User: The target is a uracil DNA glycosylase superfamily protein from Gammaproteobacteria, possibly a single domain of it: MKTLPISAAGFGDTTAGIRVYIANRPPMAEYADLVTMQPLHSGETELINRACGNGWRKVFNVYAKLLFALDTKQFAFTQHAGSWQQYRDQYLLQAGSNTALMFSMPELQPAKGAVHIIAGRTHAKALLEAGLPAQLSWLNNEFAVDKHNRLLVCPYFDYRQLNNEKLAFLARLIGALDEAQ

The starting design is a 72-residue minibinder: SREREEREAELRRQIAEKVEEVRRIVREYGFDAEAFERHLEGIALWDSDEILMILRFYERQLREEIERRARQ

Structure prediction before any mutation:
């Protein structure tokens, strides 16, 4: 069992407005000692896909599709992309994207306005056991919310677990977080 | 305003109807009733339109499971 990093570690922007948390990093030497935020470069997601297999391709695809499901009146992530594939390849997790994929503990600061999404119930439970100060309300077996902390739990980023209907639901939940208490 | 109050009252009526419909489905098909009641507790502080959206999603997931069982 690997311990969670103390400081923020992941791909994308340090001050990302949407942050997705997963348990494992790509099993590549380049990322083994990653302890900071590292924006990806154009083409790097495809390198990860080739080196680590279809599971990582699904992560990047589902992430891009999620951003395309967001209400464009509320969120500007995809304003310059004509398709989720273009967004995935040219913007996702790169510098300036305002997106992040995190391998570390969420830092919950509601005043900062970031949306935190823990992908997978098992990872959410592990983070709670590790001291994540969240008060999750479970909507069903797969989704949970801590509205005050702008934190969501959803299925892992896999087409079978987070299908189009569930993806649309997740996008609706993200939009609802801006209607603060 | 009166329009906002009327909208809220209509949403609450639709929520009540949906809750009873889901309870009926849970009983009829043997789903976990305690889990649904915890679900209701978990969404109690959300806005009414959000509660209705979440309930409709919950119902659809149950109906998809019913269909999956029928195809088995």
């Amino acid at each position: 069992m690997k311990t969670l990093p103390i400081s923020a570690a992941g791909f994308g922007d340090t001050t990302a407005g949407i942050r997705v948390y997963i348990a494992n990093r790509p099993p590549m030497a380049e990322y083994a000692d990653l302890v900071t935020m590292q924006p990806l470069h154009s083409g790097e997601t495809e390198l990860i896909n080739r080196a680590c297999g279809n599971g990582w391709r699904k992560v990047f695809n589902v992430y891009a599709k999620l951003l395309f499901a967001l209400d464009t009146k509320q969120f500007a992530f995809t304003q310059h992309a004509g398709s989720w594939q273009q967004y995935r390849d040219q913007y996702l997790l790169q510098a300036g994207s305002n997106t992040a994929l995190m391998f570390s503990m969420p830092e919950l600061q509601p005043a900062k306005g970031a949306v935190h999404i823990i992908a997978g119930r098992t990872h959410a439970k592990a983070l709670l056991e590790a001291g994540l100060p969240a008060q999750l309300s479970w909507l069903n077996n797969e989704f949970a919310v801590d509205k005050h902390n702008r934190l969501l739990v959803c299925p892992y980023f896999d087409y079978r677990q987070l299908n189009n209907e569930k993806l649309a639901f997740l996008a609706r939940l993200i939009g609802a977080l801006d209607e603060a208490q | 305003s009166r329009e906002r109050e009327e909208r809220e009252a209509e949403l609450r009526r639709q929520i009540a109807e949906k809750v009873e419909e889901v309870r009926r489905i849970v009983r009829e098909y043997g789903f976990d009733a305690e889990a649904f009641e915890r679900h209701l507790e978990g969404i109690a502080l959300w806005d009414s339109d959000e509660i209705l959206m979440i309930l409709r999603f919950y119902e659809r997931q149950l109906r998809e499971e019913i269909e999956r069982r029928a195809r088995q």

Where do the two meet?

Model: The site centers on a target helix carrying Phe169, Leu173 and Ala176, with Leu139, Phe143 and Val145 nearby. Charged residues border this hydrophobic surface, including Lys147, Glu165, Arg172 and Glu179.

The binder's third helix lays Met53, Ile54, Phe57 and Tyr58 across the site, while its Glu50 and Arg60 form salt bridges with target Lys147 and Glu165, respectively. From a binder loop, Trp46 rests against target Val145, Lys147, Leu173 and Ala176, and from the second helix, His39 reaches target Leu139. These structures, like every gain, loss or tie described here, are computed rather than measured.

User: Each variant is compared with the incumbent, the best design so far. What does swapping binder Phe57 to Leu do?

Model: It ranks worse. In the starting design, the Phe57 ring lies against target Phe143, Lys166 and Phe169. With leucine, the binder cannot be placed reliably, so its new contacts are unknown. A smaller, nonaromatic side chain plausibly makes a poorer partner for the two target rings.

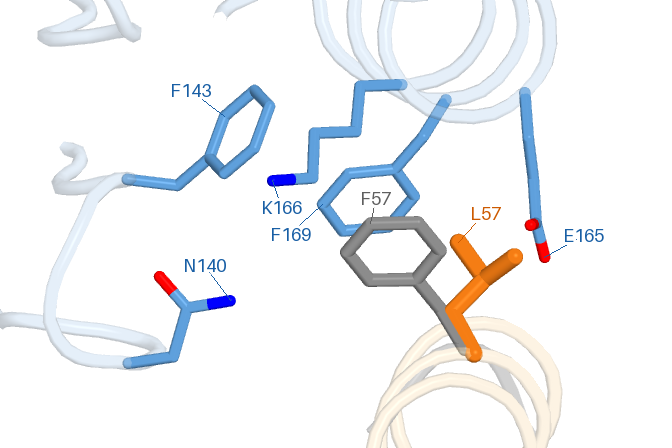
Phe57 to Leu, overlaid on the earlier pose, with the old side chain gray, the new one orange, and target residues including Phe143, Lys166 and Phe169 blue. These views use one predicted model apiece and draw its polar contacts as dashes; the discussion ignores those that don't recur across predictions.

User: And Ile54 to Leu, one turn back along that helix?

Model: Predicted affinity is much lower. Ile54 nestles against target Phe169 and Leu173, and the variant has no dependable binding geometry. Since leucine has the same size and is also hydrophobic, the result suggests that the shape of the side chain matters here.

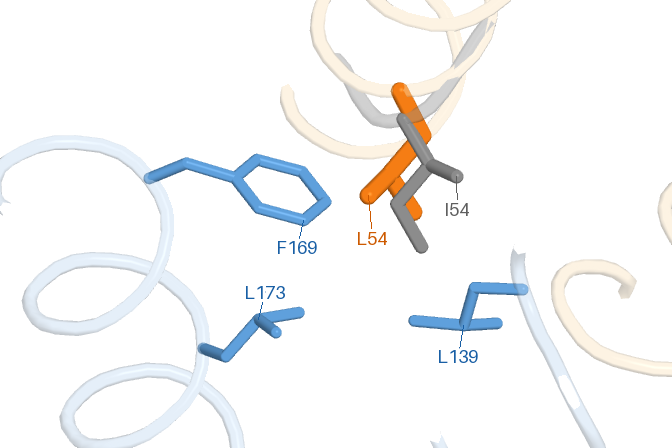
Ile54 to Leu, with target Leu139, Phe169 and Leu173.

User: What about its neighbor, Met53 to Ala?

Model: The calculation strongly disfavors it. Methionine lies along target Arg172, whose long side chain offers a nonpolar stretch as well as a charge. Alanine is probably too short to cover that surface, although the variant's placement is too uncertain to confirm this.

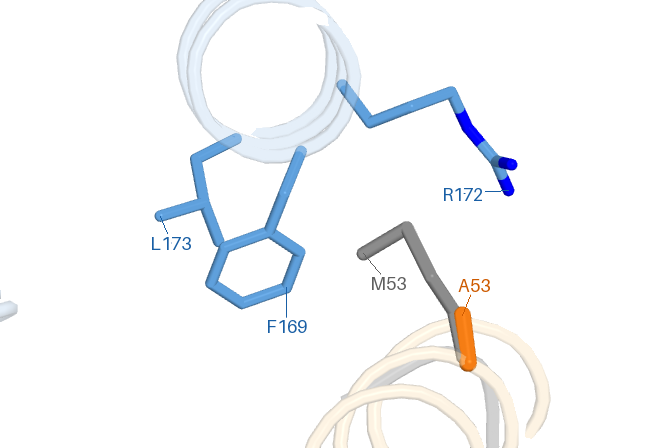
Met53 to Ala, superimposed on the earlier pose beside target Phe169, Arg172 and Leu173.

User: How does binder Glu50 to Arg fare?

Model: This variant ranks far worse. Glu50 pairs with target Lys147 and touches Ala176, though it also sits near the like charge of target Glu179. No trustworthy arrangement emerges with arginine. One reading is that a long, positive side chain is unwelcome so close to Lys147.

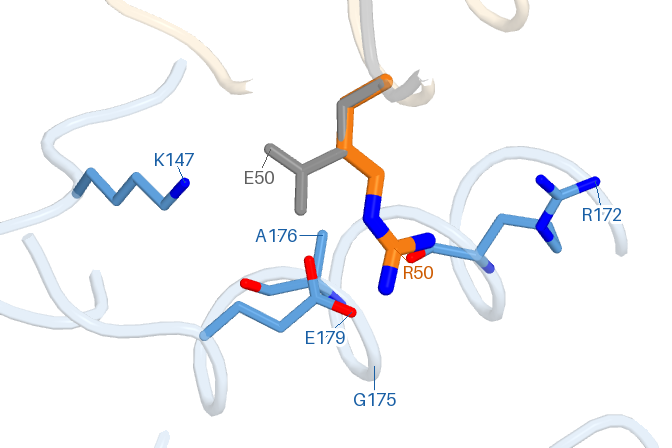
Glu50 to Arg, laid onto the earlier pose near target Lys147, Arg172, Ala176 and Glu179.

User: And Glu50 to Lys?

Model: It is expected to reduce affinity, though less severely than arginine. The complex is again uncertain. Lysine also puts a positive charge where target Lys147 has a negative partner in the incumbent, so the same repulsion may apply.

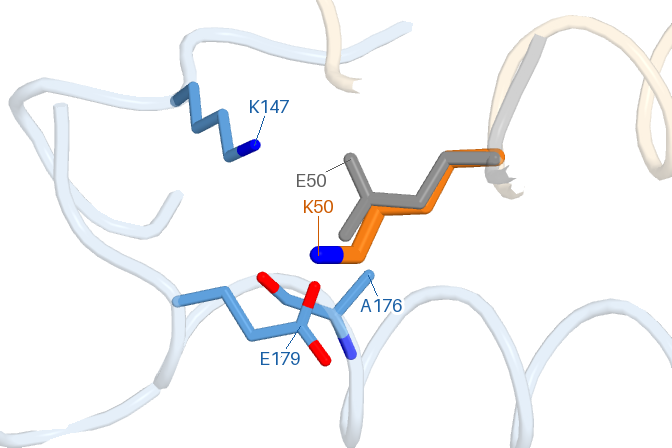
Glu50 to Lys, overlaid on the earlier pose with target Lys147, Ala176 and Glu179.

User: In the binder's second helix, what happens with Gly42 to Leu?

Model: The calculation disfavors the swap. Gly42 only grazes target Ser137, and the leucine variant lacks a reliable placement. There may be little room for a bulky side chain, but so faint a contact does not settle the cause.

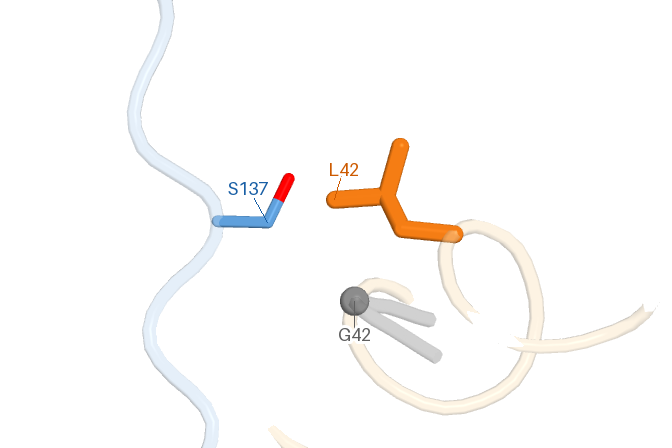
Gly42 to Leu, beside target Ser137.

User: What about Asp47 to Ser, in the binder's loop?

Model: It ranks better and becomes the incumbent. Asp47 holds a negative charge near target Glu179, whereas serine makes no persistent target contact in this variant. The gain therefore seems to come from relieving repulsion. Ser47 is carried forward.

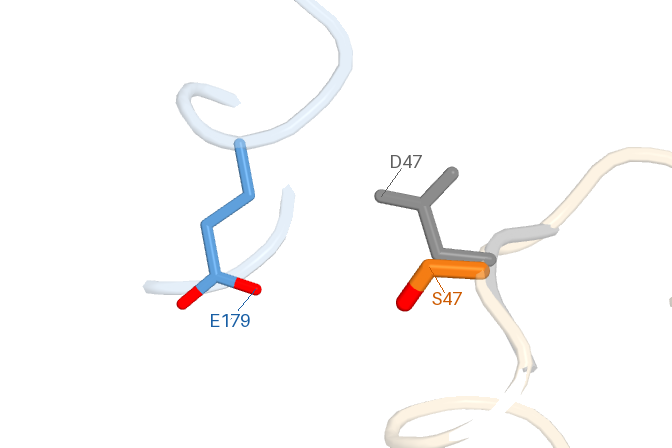
Asp47 to Ser, beside target Glu179.

User: On that background, what does Ile54 to Gln do?

Model: Predicted affinity is far lower. Isoleucine gives target Phe169 and Leu173 a nonpolar partner, while glutamine leaves the binding geometry unresolved. Burying its amide there would probably cost hydrogen bonds to water without replacing them.

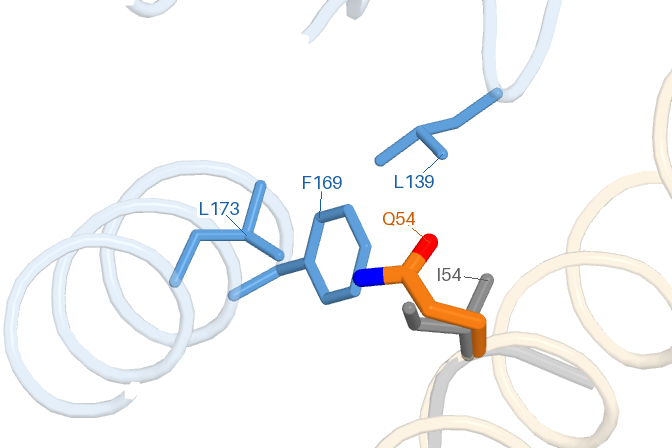
Ile54 to Gln, superimposed on the earlier pose with target Leu139, Phe169 and Leu173.

User: And Ile43 to Leu, in the binder's second helix?

Model: The calculation favors it, so Leu43 joins Ser47 in the incumbent. Either side chain only brushes target Leu139. Nearby, binder His39 gains contact with target Asn140 and loses its hydrogen bond to the Leu139 backbone. That suggests a subtle repositioning, but the contacts do not clearly explain the gain.

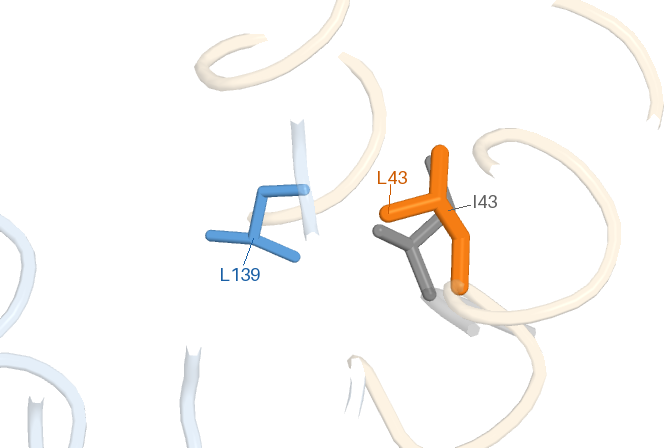
Ile43 to Leu, next to target Leu139.

User: How does Ile54 to Phe compare with that design?

Model: It ranks much worse. In the incumbent, Ile54 fits among target Leu139, Phe169 and Leu173. The variant cannot be positioned with confidence, perhaps because a large, rigid ring is hard to accommodate among those three side chains.

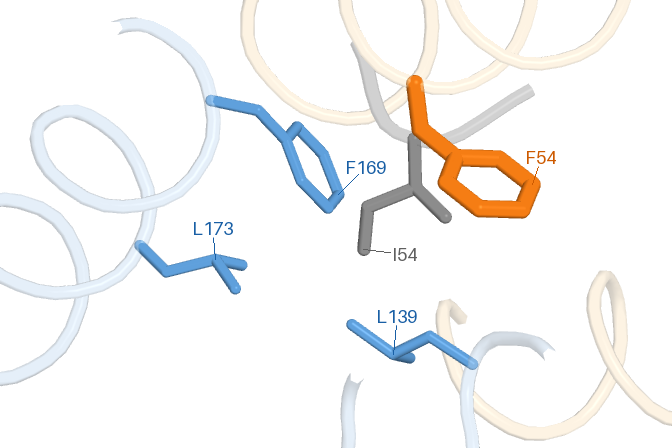
Ile54 to Phe, among target Leu139, Phe169 and Leu173.

User: What about binder Glu50 to Thr?

Model: This swap is expected to enhance affinity greatly. Position 50 gives up its salt bridge with target Lys147 and its contact with Ala176, and threonine instead hydrogen-bonds to target Glu179. Binder Ser47 now bonds to Glu179 too, through both backbone and side chain.

Small, neutral hydrogen-bond donors appear to suit this edge, accommodating Glu179 without putting a positive charge beside Lys147. The incumbent now carries Leu43, Ser47 and Thr50.

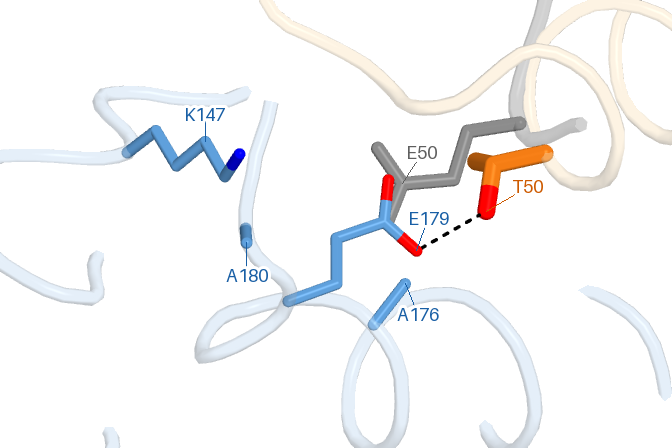
Glu50 to Thr, with target Lys147, Ala176, Glu179 and Ala180.

User: With Thr50 present, what does Ile54 to Phe do?

Model: Predicted affinity is lower than the incumbent's. This time the contacts can be read: the ring meets target Leu139 and Phe169 but misses Leu173, which isoleucine reaches. Binder Arg60 gains packing against target Glu165, apparently too little to offset a poorer fit at the center.

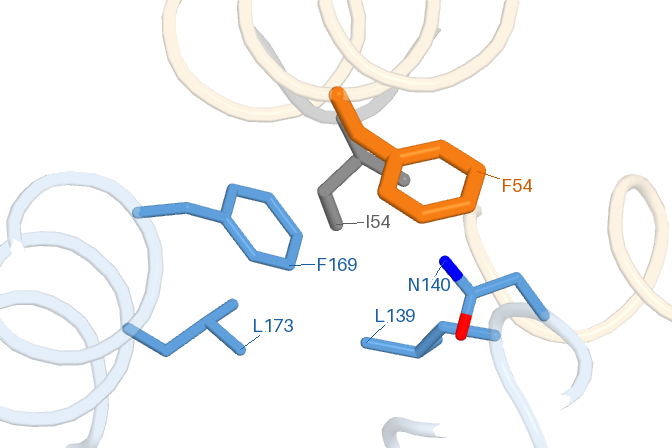
Ile54 to Phe, with target Leu139, Asn140, Phe169 and Leu173.

User: And Tyr58 to Phe, on the binder's third helix?

Model: The variant ranks worse. Tyrosine lies against target Leu139 and Asn140, while phenylalanine keeps only Asn140. Elsewhere, target Glu165 gains packing from binder Arg60 and a hydrogen bond from binder Gln61. The tyrosine hydroxyl may help cover the target loop, although it shows no hydrogen bond to the target.

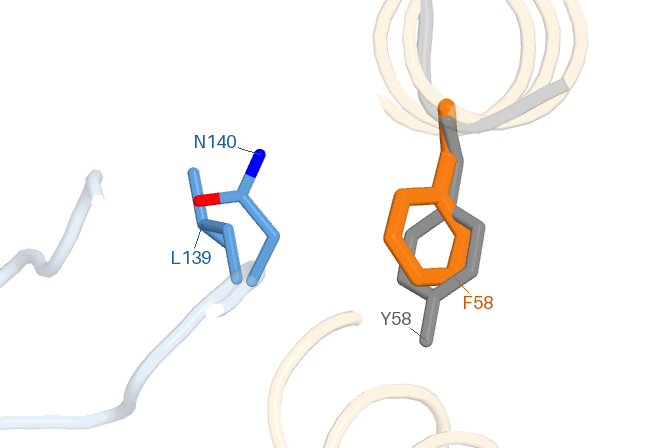
Tyr58 to Phe, beside target Leu139 and Asn140.

User: Farther along that helix, what about Gln61 to His?

Model: It is strongly disfavored by the calculation. Glutamine skims target Asn140, Glu142, Glu165 and Lys166, and histidine makes similarly light contact with Asn140 and Asn141. The larger changes lie elsewhere. Binder His39 loses target Trp138 and Asn140, and the backbone of binder Leu45 loses a hydrogen bond to target Lys147, while binder Met53 gains target Leu173. The swap may shift how the whole binder sits.

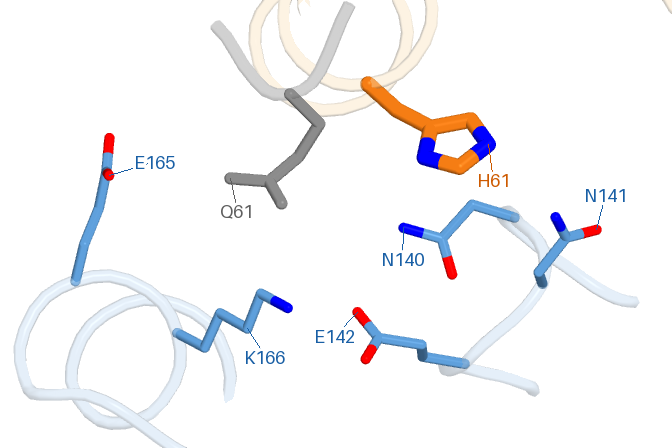
Gln61 to His, near target Asn140, Asn141, Glu142, Glu165 and Lys166.

User: How does binder Phe57 to Tyr fare?

Model: It is expected to reduce affinity. Phenylalanine touches target Phe143, Glu165, Lys166 and Phe169 in the incumbent, and tyrosine retains only Phe169, though binder Gln61 gains a hydrogen bond to Glu165. The added hydroxyl probably keeps the ring from settling into the same space.

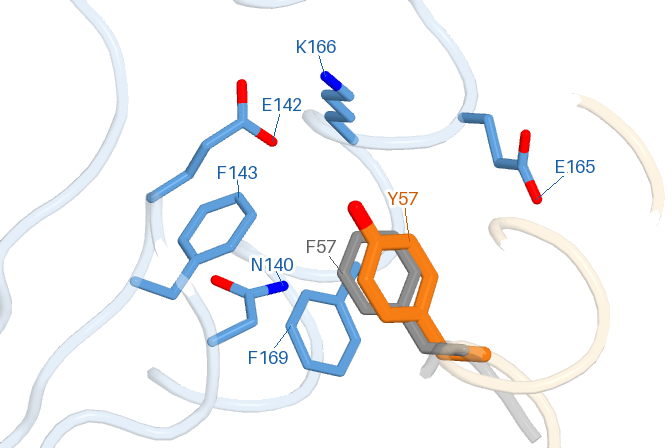
Phe57 to Tyr, with target residues including Phe143, Glu165, Lys166 and Phe169.

User: And Arg60 to Lys, on the same helix?

Model: Predicted affinity is essentially unchanged, and the incumbent keeps Arg60. Lysine preserves the salt bridge with target Glu165 and also rests against that residue. Either long, positive side chain seems able to serve here.

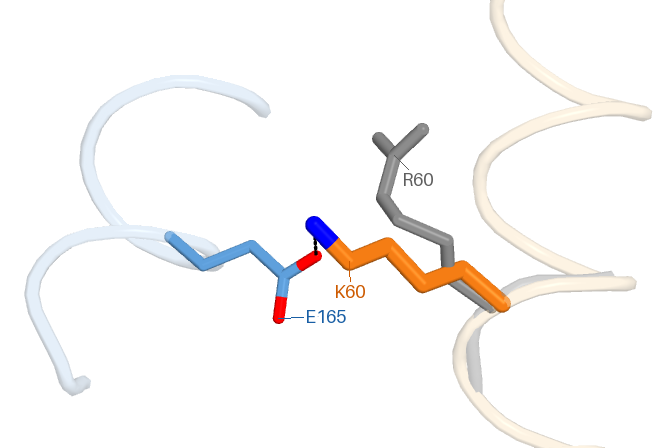
Arg60 to Lys, beside target Glu165.

User: What does binder Phe57 to Ile do?

Model: It ranks far worse. Isoleucine keeps target Phe169 but loses Phe143, Glu165 and Lys166. Binder His39 also parts from target Trp138 and Asn140, and binder Ile54 from target Leu173. In exchange, binder Met53 meets Leu173, and binder Gln61 touches Asn140 and hydrogen-bonds to the backbone of target Asn141. A short, branched side chain apparently cannot fill the ring's place, and the interface rearranges around it.

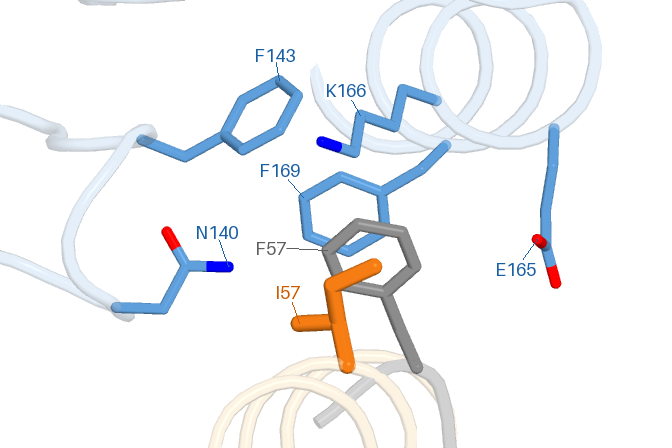
Phe57 to Ile, with target Asn140, Phe143, Glu165, Lys166 and Phe169.

User: What about His39 to Tyr, in the binder's second helix?

Model: Predicted affinity is much lower. Histidine lies along target Trp138, Leu139 and Asn140. Tyrosine touches only Leu139, adding a hydrogen bond to its backbone, and binder Tyr58 loses both Leu139 and Asn140. The larger ring may disturb how both binder helices meet this loop.

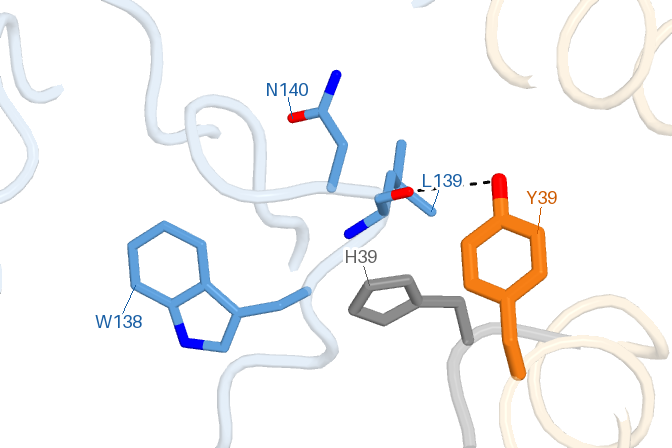
His39 to Tyr, beside target Trp138, Leu139 and Asn140.

User: Which design ranks best overall?

Model: The one combining Ile43 to Leu, Asp47 to Ser and Glu50 to Thr. It ranks far better than the start, and its interface is predicted with confidence.

Its sequence is: SREREEREAELRRQIAEKVEEVRRIVREYGFDAEAFERHLEGLALWSSDTILMILRFYERQLREEIERRARQ

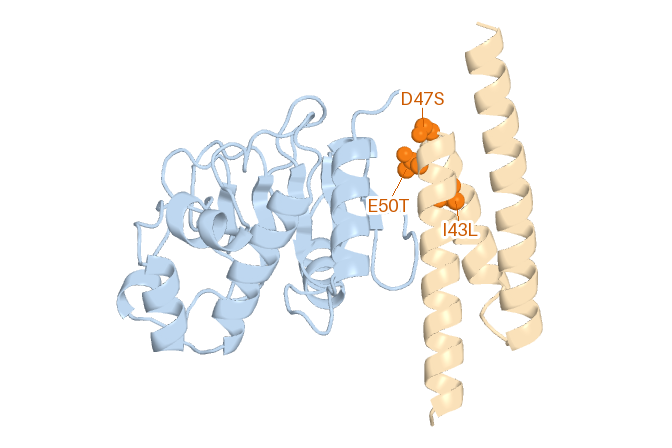
The whole final complex, with the target pale blue, the binder pale orange, and the changed side chains Leu43, Ser47 and Thr50 as orange spheres.

User: What does this target want from a binder?

Model: The predictions favor a closely fitted hydrophobic center, with binder Ile54 against target Leu139, Phe169 and Leu173, and binder Phe57 against target Phe143 and Phe169. Every replacement tried at either position ranks worse, even conservative ones. Beside them, the longer Met53 is preferred to alanine. Binder Trp46 also makes broad contact, though no swap tests it.

Along the target loop around Leu139, the predictions favor binder His39 over tyrosine, Tyr58 over phenylalanine, Gly42 over leucine and Gln61 over histidine. Leucine is preferred to isoleucine at binder position 43, for unclear reasons.

At the charged edges, arginine or lysine at binder position 60 pairs with target Glu165, and small hydroxyl side chains at binder positions 47 and 50 suit target Glu179. The predictions favor keeping acidic residues out of both of those positions, and long, positive ones out of position 50.